Mutational series of a minibinder against a D-Ala-D-Ala carboxypeptidase family metallohydrolase

The target was a D-Ala-D-Ala carboxypeptidase family metallohydrolase from Synergistales.

Target sequence: MKNKVNLMQLTPHFNLSEFQCKCCCHVKIWAPLLHHLEALRLFWKNPLVITSGFRCLRHNKKVGGVAHSLHTQGRAVDVVVMKSRQTFFCKLAKKAGFTSIIAYGKRNFVHLALKTERSYRE

Starting binder sequence: MSPEEREKELVELIEFIPKKNEEYRKSKKGVDVLLEALQLYSDGYHIFKQDPKNLKEIKRLIRKAFKKIEKFAGSSPEQERLYKAILQ

A model of the two together, with the target as the first chain:
Amino acid sequence: MKNKVNLMQLTPHFNLSEFQCKCCCHVKIWAPLLHHLEALRLFWKNPLVITSGFRCLRHNKKVGGVAHSLHTQGRAVDVVVMKSRQTFFCKLAKKAGFTSIIAYGKRNFVHLALKTERSYRE
Amino acid sequence: MSPEEREKELVELIEFIPKKNEEYRKSKKGVDVLLEALQLYSDGYHIFKQDPKNLKEIKRLIRKAFKKIEKFAGSSPEQERLYKAILQ
């Protein structure tokens, strides 16, 4: 996008634009997602390259996402992680508090998500 | 006001938020307030790009975002001027 609406550093390691929908640049993030990602970034000690953050309903359908995907709620991200490092990465993601962690070895990414608020009321 | 002028002023209002960014990032509460306000502006900007004549909804979202920022960090005369211009 030519305008700078989403070029905003939110935390030391994450800019709002990293989470925007690929098709429309609309952006939604549930705040706990951002905070858990900062913890994970510090444990991982390397940049987290987000390939999918928020998806608007149109984009989610286009890429074959399920209805009610956590990506459409700003509660999920897909992060580039080489297959050989995914087991270690997922251990750190669990330590960071992610409750949905799905590794895709053939495609070298890990899906990270936070379920409903009731799941996080501890 | 033309759609182009309204878009310019909306972008200028949003860009005032970075000038306060360091203050917001000092606490989780500040980061949360910043994120909430930015998402409301993003919603308003998205509606503006899709349906610029839907001024009622755009203004509602911008007012809500501005009030969150005002409650947390106050506002400057420049921010108030831009806010009021957008609500025209």

All structures and binding effects were predicted computationally, and none was measured.

Predicted engagement of the target by the R25S/L35S/L38Y variant waned relative to the starting binder. Originally, R25 lay against target L10 and T11, L35 against target I29 and A31, and L38 against target M8 and L16. The variant could not be placed reliably, so disrupted nonpolar packing was only a possible explanation.

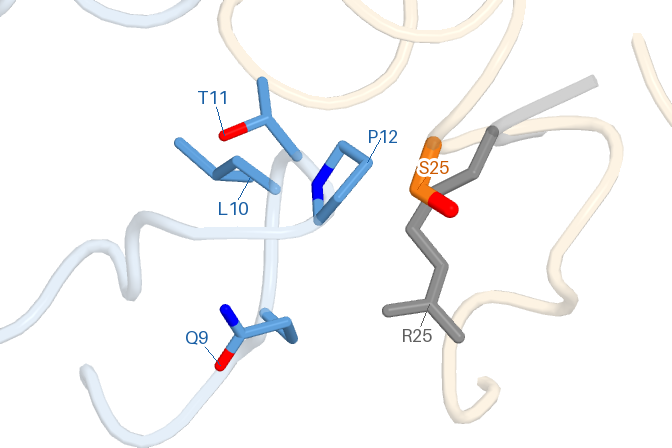
R25S near target Q9, L10, T11 and P12, with the old side chain gray, the new one orange and target residues blue. Only one of the repeated predictions is pictured each time, with dashes for its possible hydrogen bonds; the text follows the consensus of the predictions, so the two can differ.

Compared with the current lead, still the starting binder, D32I/L35V/Y45V showed a loss of predicted affinity. No dependable binding mode emerged. Isoleucine could not supply the hydrogen bond from D32 to target H35, and the smaller valines may have fallen short of target I29, A31 and V5.

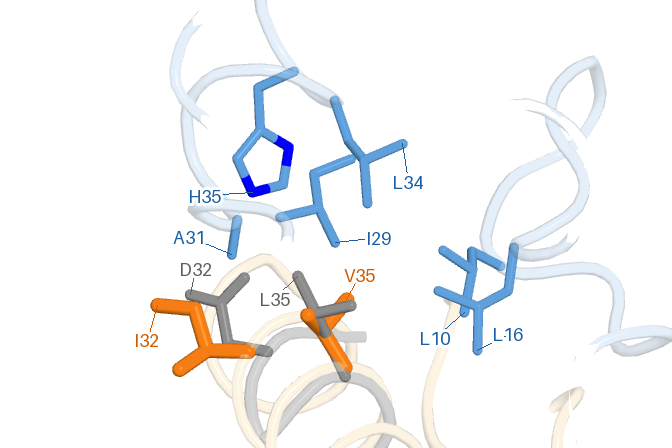
L35V and D32I near target I29, A31, L34 and H35.

For D32E/L34R/L38Y, computed binding worsened. Binder R34 hydrogen-bonded to the backbone of target Q9 and L10, and Y38 to that of target V5 and N6. However, E32 lost the hydrogen bond to target H35 and R25 left target L10, which may have outweighed those gains.

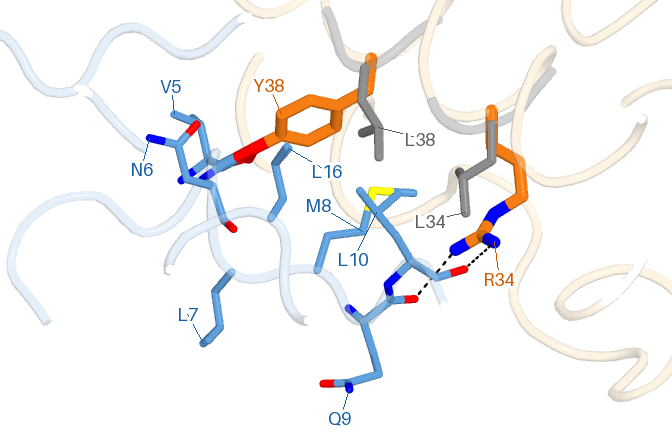
L38Y and L34R near target V5, N6, M8, Q9 and L10.

When E15H/R25I/S42H was introduced, modelled recognition of the target deteriorated. Binder H15 reached target K4 and V5, H42 met target V27, and I25 preserved the arginine's packing. Elsewhere, binder I17, L35 and L38 lost contact with target M8, I29 and L16, respectively, suggesting that the new contacts came at the expense of hydrophobic ones.

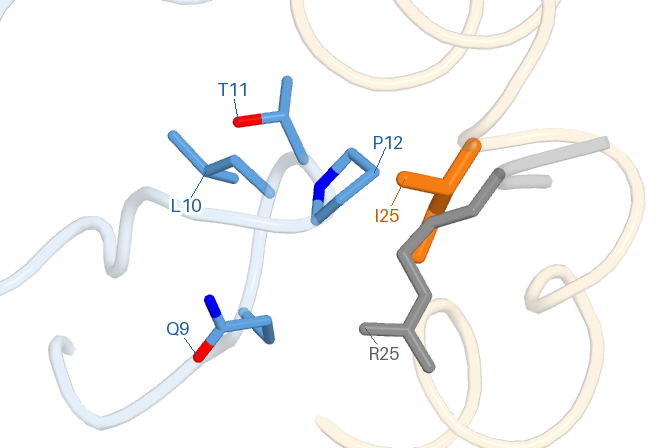
R25I beside target Q9, L10, T11 and P12.

The effect of I14A/L38R/Q39N was to raise predicted affinity, and this variant became the current lead. Binder R38 still lay along target M8 and L16 but added hydrogen bonds to target N6 and the V5 backbone, plausibly because its aliphatic stem and polar tip suited this mixed surface. N39 retained the bond to the target I29 backbone, while A14 only grazed target V5. The individual contributions were not separable.

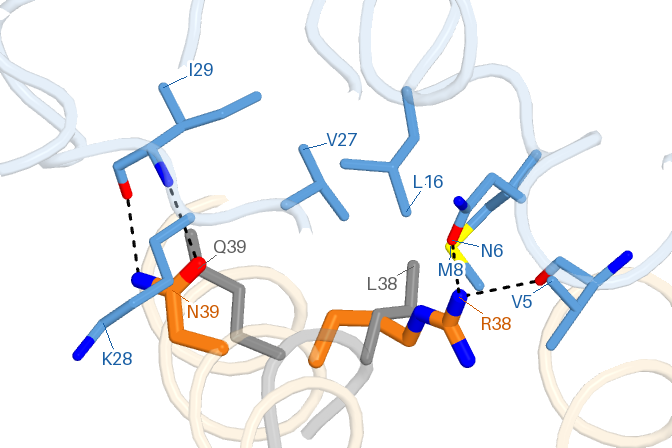
L38R and Q39N near target V5, N6, M8, L16, K28 and I29.

Predicted engagement by the P18K/R25L variant intensified greatly, and both mutations were carried forward. Binder K18 kept the contact with target M8 and added packing and a backbone hydrogen bond at target L7. L25 merely brushed target Q9, L10 and T11. Removing a proline from the first helix may also have steadied it, although neither mutation was examined alone.

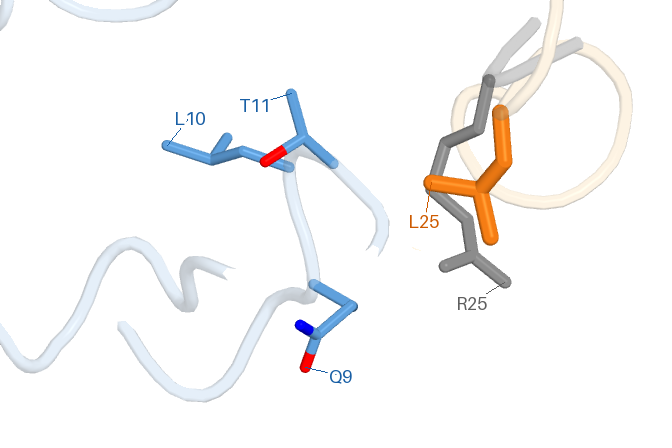
R25L beside target Q9, L10 and T11.

Relative to the current lead, V11K/L25I/H46N showed a large loss of predicted affinity. In the lead, V11 contacted target V5 and H46 rested on target H26. A new charge and the loss of a ring might have disturbed these contacts, but the modelled complex was too uncertain to tell.

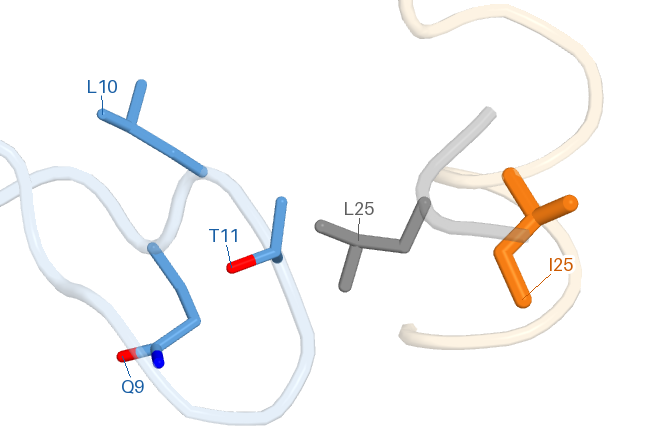
L25I near target Q9, L10 and T11, with the variant overlaid on the lead's pose.

Computed binding was much worse for L35I/N39Q/H46S, and its orientation on the target was unresolved. Glutamine at binder position 39 had bonded to the target I29 backbone in the starting design, so it could evidently fit. Altered branching beside target I29 and A31, or removal of the histidine beside target H26, may have mattered more.

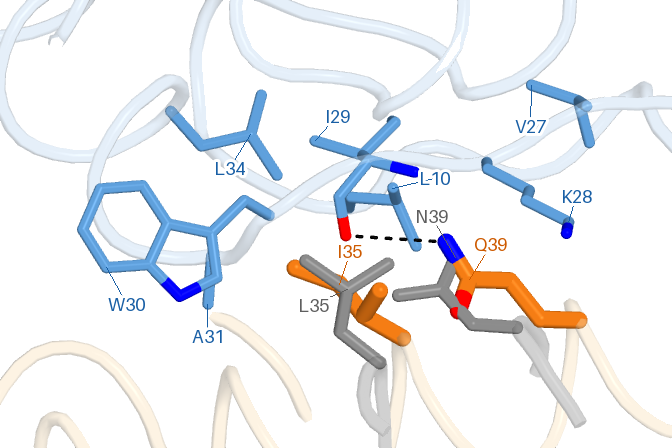
L35I and N39Q near target L10, K28, I29 and A31.

With L25I/L35F/R38Q in place, modelled recognition deteriorated sharply. Binder Q38 retained target L16 but lost M8 and the hydrogen bonds to V5 and N6, suggesting that glutamine was too short to span the site. F35 contacted target L10, A31 and L34 but no longer I29, and I25 remained peripheral.

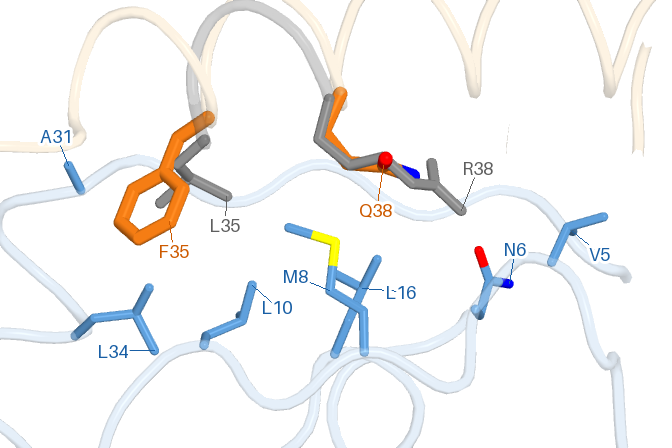
R38Q and L35F near target V5, N6, M8, L16, A31 and L34.

Introducing N21K/R38K/K49T lowered predicted affinity substantially. Binder K21 kept the bond to the target Q9 backbone, K38 kept the arginine's contacts except the bond to target N6, and T49 gave up a glancing contact with target C25. Binder V11, K18 and D43 also lost interactions with target V5, L7 and K28, respectively, so the penalty may have been spread across the interface.

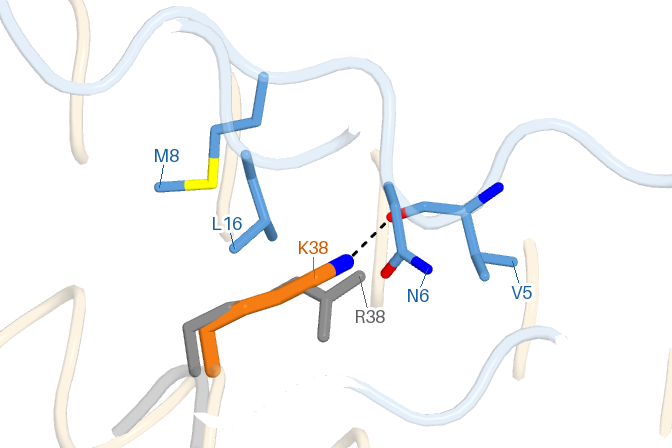
R38K near target V5, N6, M8 and L16.

Predicted engagement by the D32Y/R38Y/H46T variant waned. Binder Y38 reproduced the arginine's hydrogen bonds, and T46 still touched target H26. Y32, however, kept only target A31, losing both packing and the hydrogen bond at target H35. The binder's K28 also left that histidine, whose release plausibly contributed to the decline.

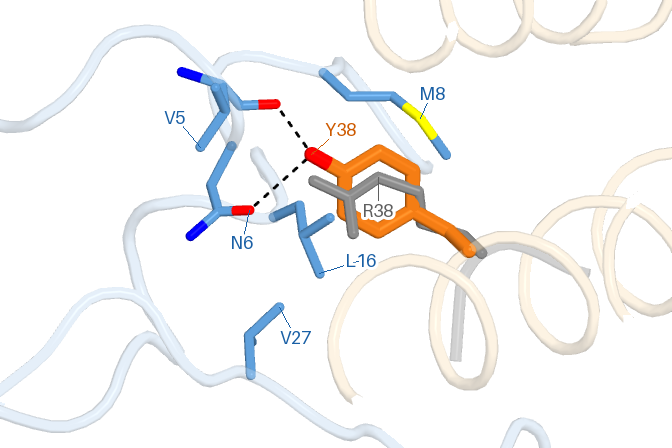
R38Y near target V5, N6, M8, L16 and V27.

Against the current lead, I17G/N39V showed a large drop in predicted affinity. Binder G17 lost the contact with target M8 and may have loosened its helix. V39 still lay against target K28 but had no amide to bond to the target I29 backbone. Hydrogen bonds from N21 to target Q9 and from R38 to target N6 disappeared as well.

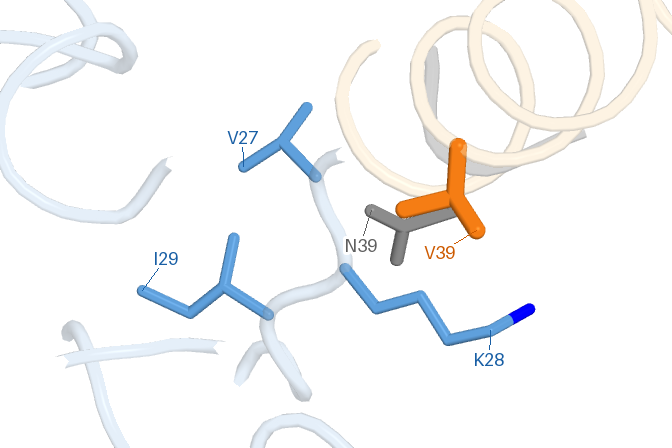
N39V beside target V27, K28 and I29.

For I17F/D32N, computed binding held roughly steady, and the current lead was retained. Binder F17 contacted target M8 as isoleucine had, and N32 preserved the hydrogen bond to target H35, suggesting that this bond did not require a negative charge. N21 gained a bond to the target L10 backbone, while K18 lost its bond to target L7.

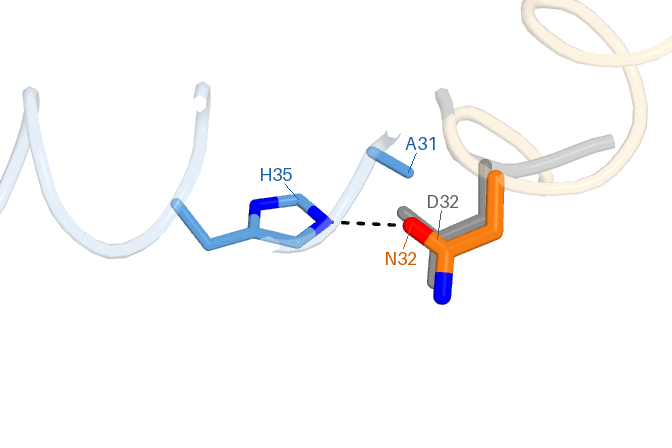
D32N beside target A31 and H35.

When V31R/N39E/H46R was introduced, modelled recognition deteriorated severely, and no credible complex was obtained. Binder N39 had hydrogen-bonded to the target I29 backbone, a role that a longer, charged side chain might fill poorly. Arginines near target H35 and H26 could equally have been responsible.

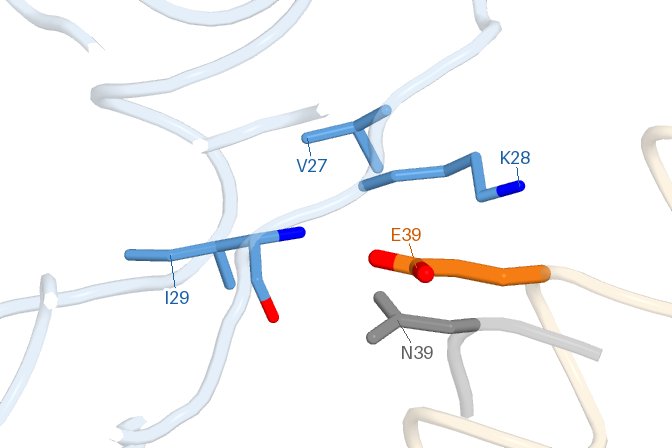
N39E near target V27, K28 and I29, with the variant overlaid on the lead's pose.

The V11E/N21Y/R38K combination raised predicted affinity and became the current lead. Binder E11 exchanged packing on target V5 for a salt bridge with target K4. Y21 lay across target M8 and L10, bonding to the backbone of L10 instead of Q9. Binder Y41 and K49 gained contacts with target V5 and C25, respectively. K38 again lacked the bond to target N6 and had also appeared in a much poorer variant, so the gain more plausibly came from its companions.

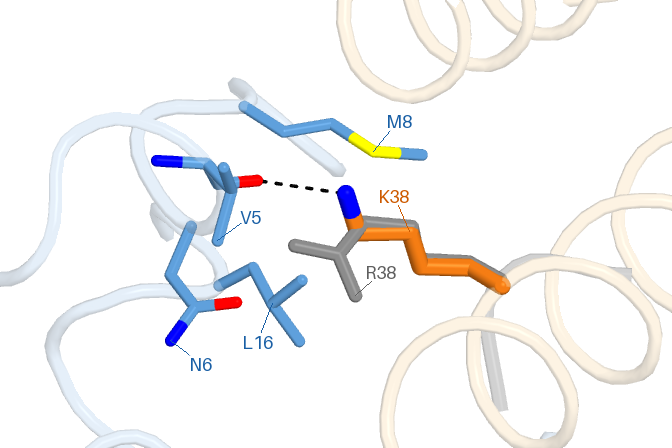
R38K beside target V5, N6, M8 and L16.

Predicted engagement by the E9H/A65V/L87I variant waned steeply, and its placement was uncertain. None of the original residues, in the binder's first, third and fourth helices, made lasting contact with the target. The contacts therefore did not explain the result, although an effect on folding was possible.

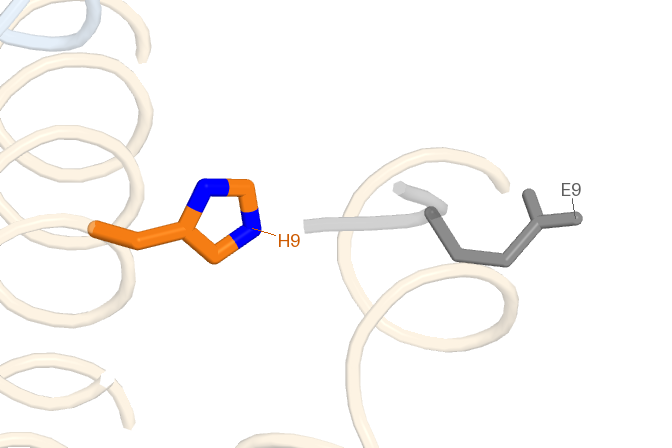
E9H, with the variant overlaid on the lead's pose and no target residue close enough to draw.

The best design overall carried V11E/I14A/P18K/N21Y/R25L/L38K/Q39N. It had a confidently modelled interface and was predicted to bind far better than the starting binder.

Final binder sequence: MSPEEREKELEELAEFIKKKYEEYLKSKKGVDVLLEAKNLYSDGYHIFKQDPKNLKEIKRLIRKAFKKIEKFAGSSPEQERLYKAILQ

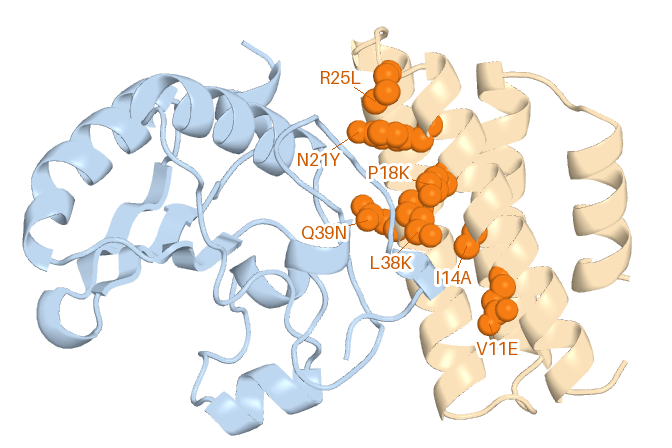
The whole final complex, with the target pale blue, the binder pale orange and side chains differing from the start as orange spheres.

Taken together, the predictions favored an interface carried by the binder's second helix, although mutations were always combined and single-position preferences remained inferences. Position 38 suited lysine or arginine, long enough to cross target M8 and L16 and bond to the target V5 backbone. Leucine was favored at 35, against target L10, I29 and A31, with aspartate or asparagine at 32 for target H35 and asparagine at 39 for the target I29 backbone. Farther along, S42 bonded to the target V27 backbone, D43 paired with target H26 and K28, and the rings of Y45 and H46 covered target V5 and C24 to H26. On the first helix, the predictions favored an acid at 11 facing target K4, lysine rather than proline at 18 beside target M8, and tyrosine at 21 over target M8 and L10. They disfavored variants that replaced binder L35 or H46, put tyrosine or glutamine at 38, removed the amide at 39, placed glycine at 17, or jointly altered positions 9, 65 and 87 outside the interface.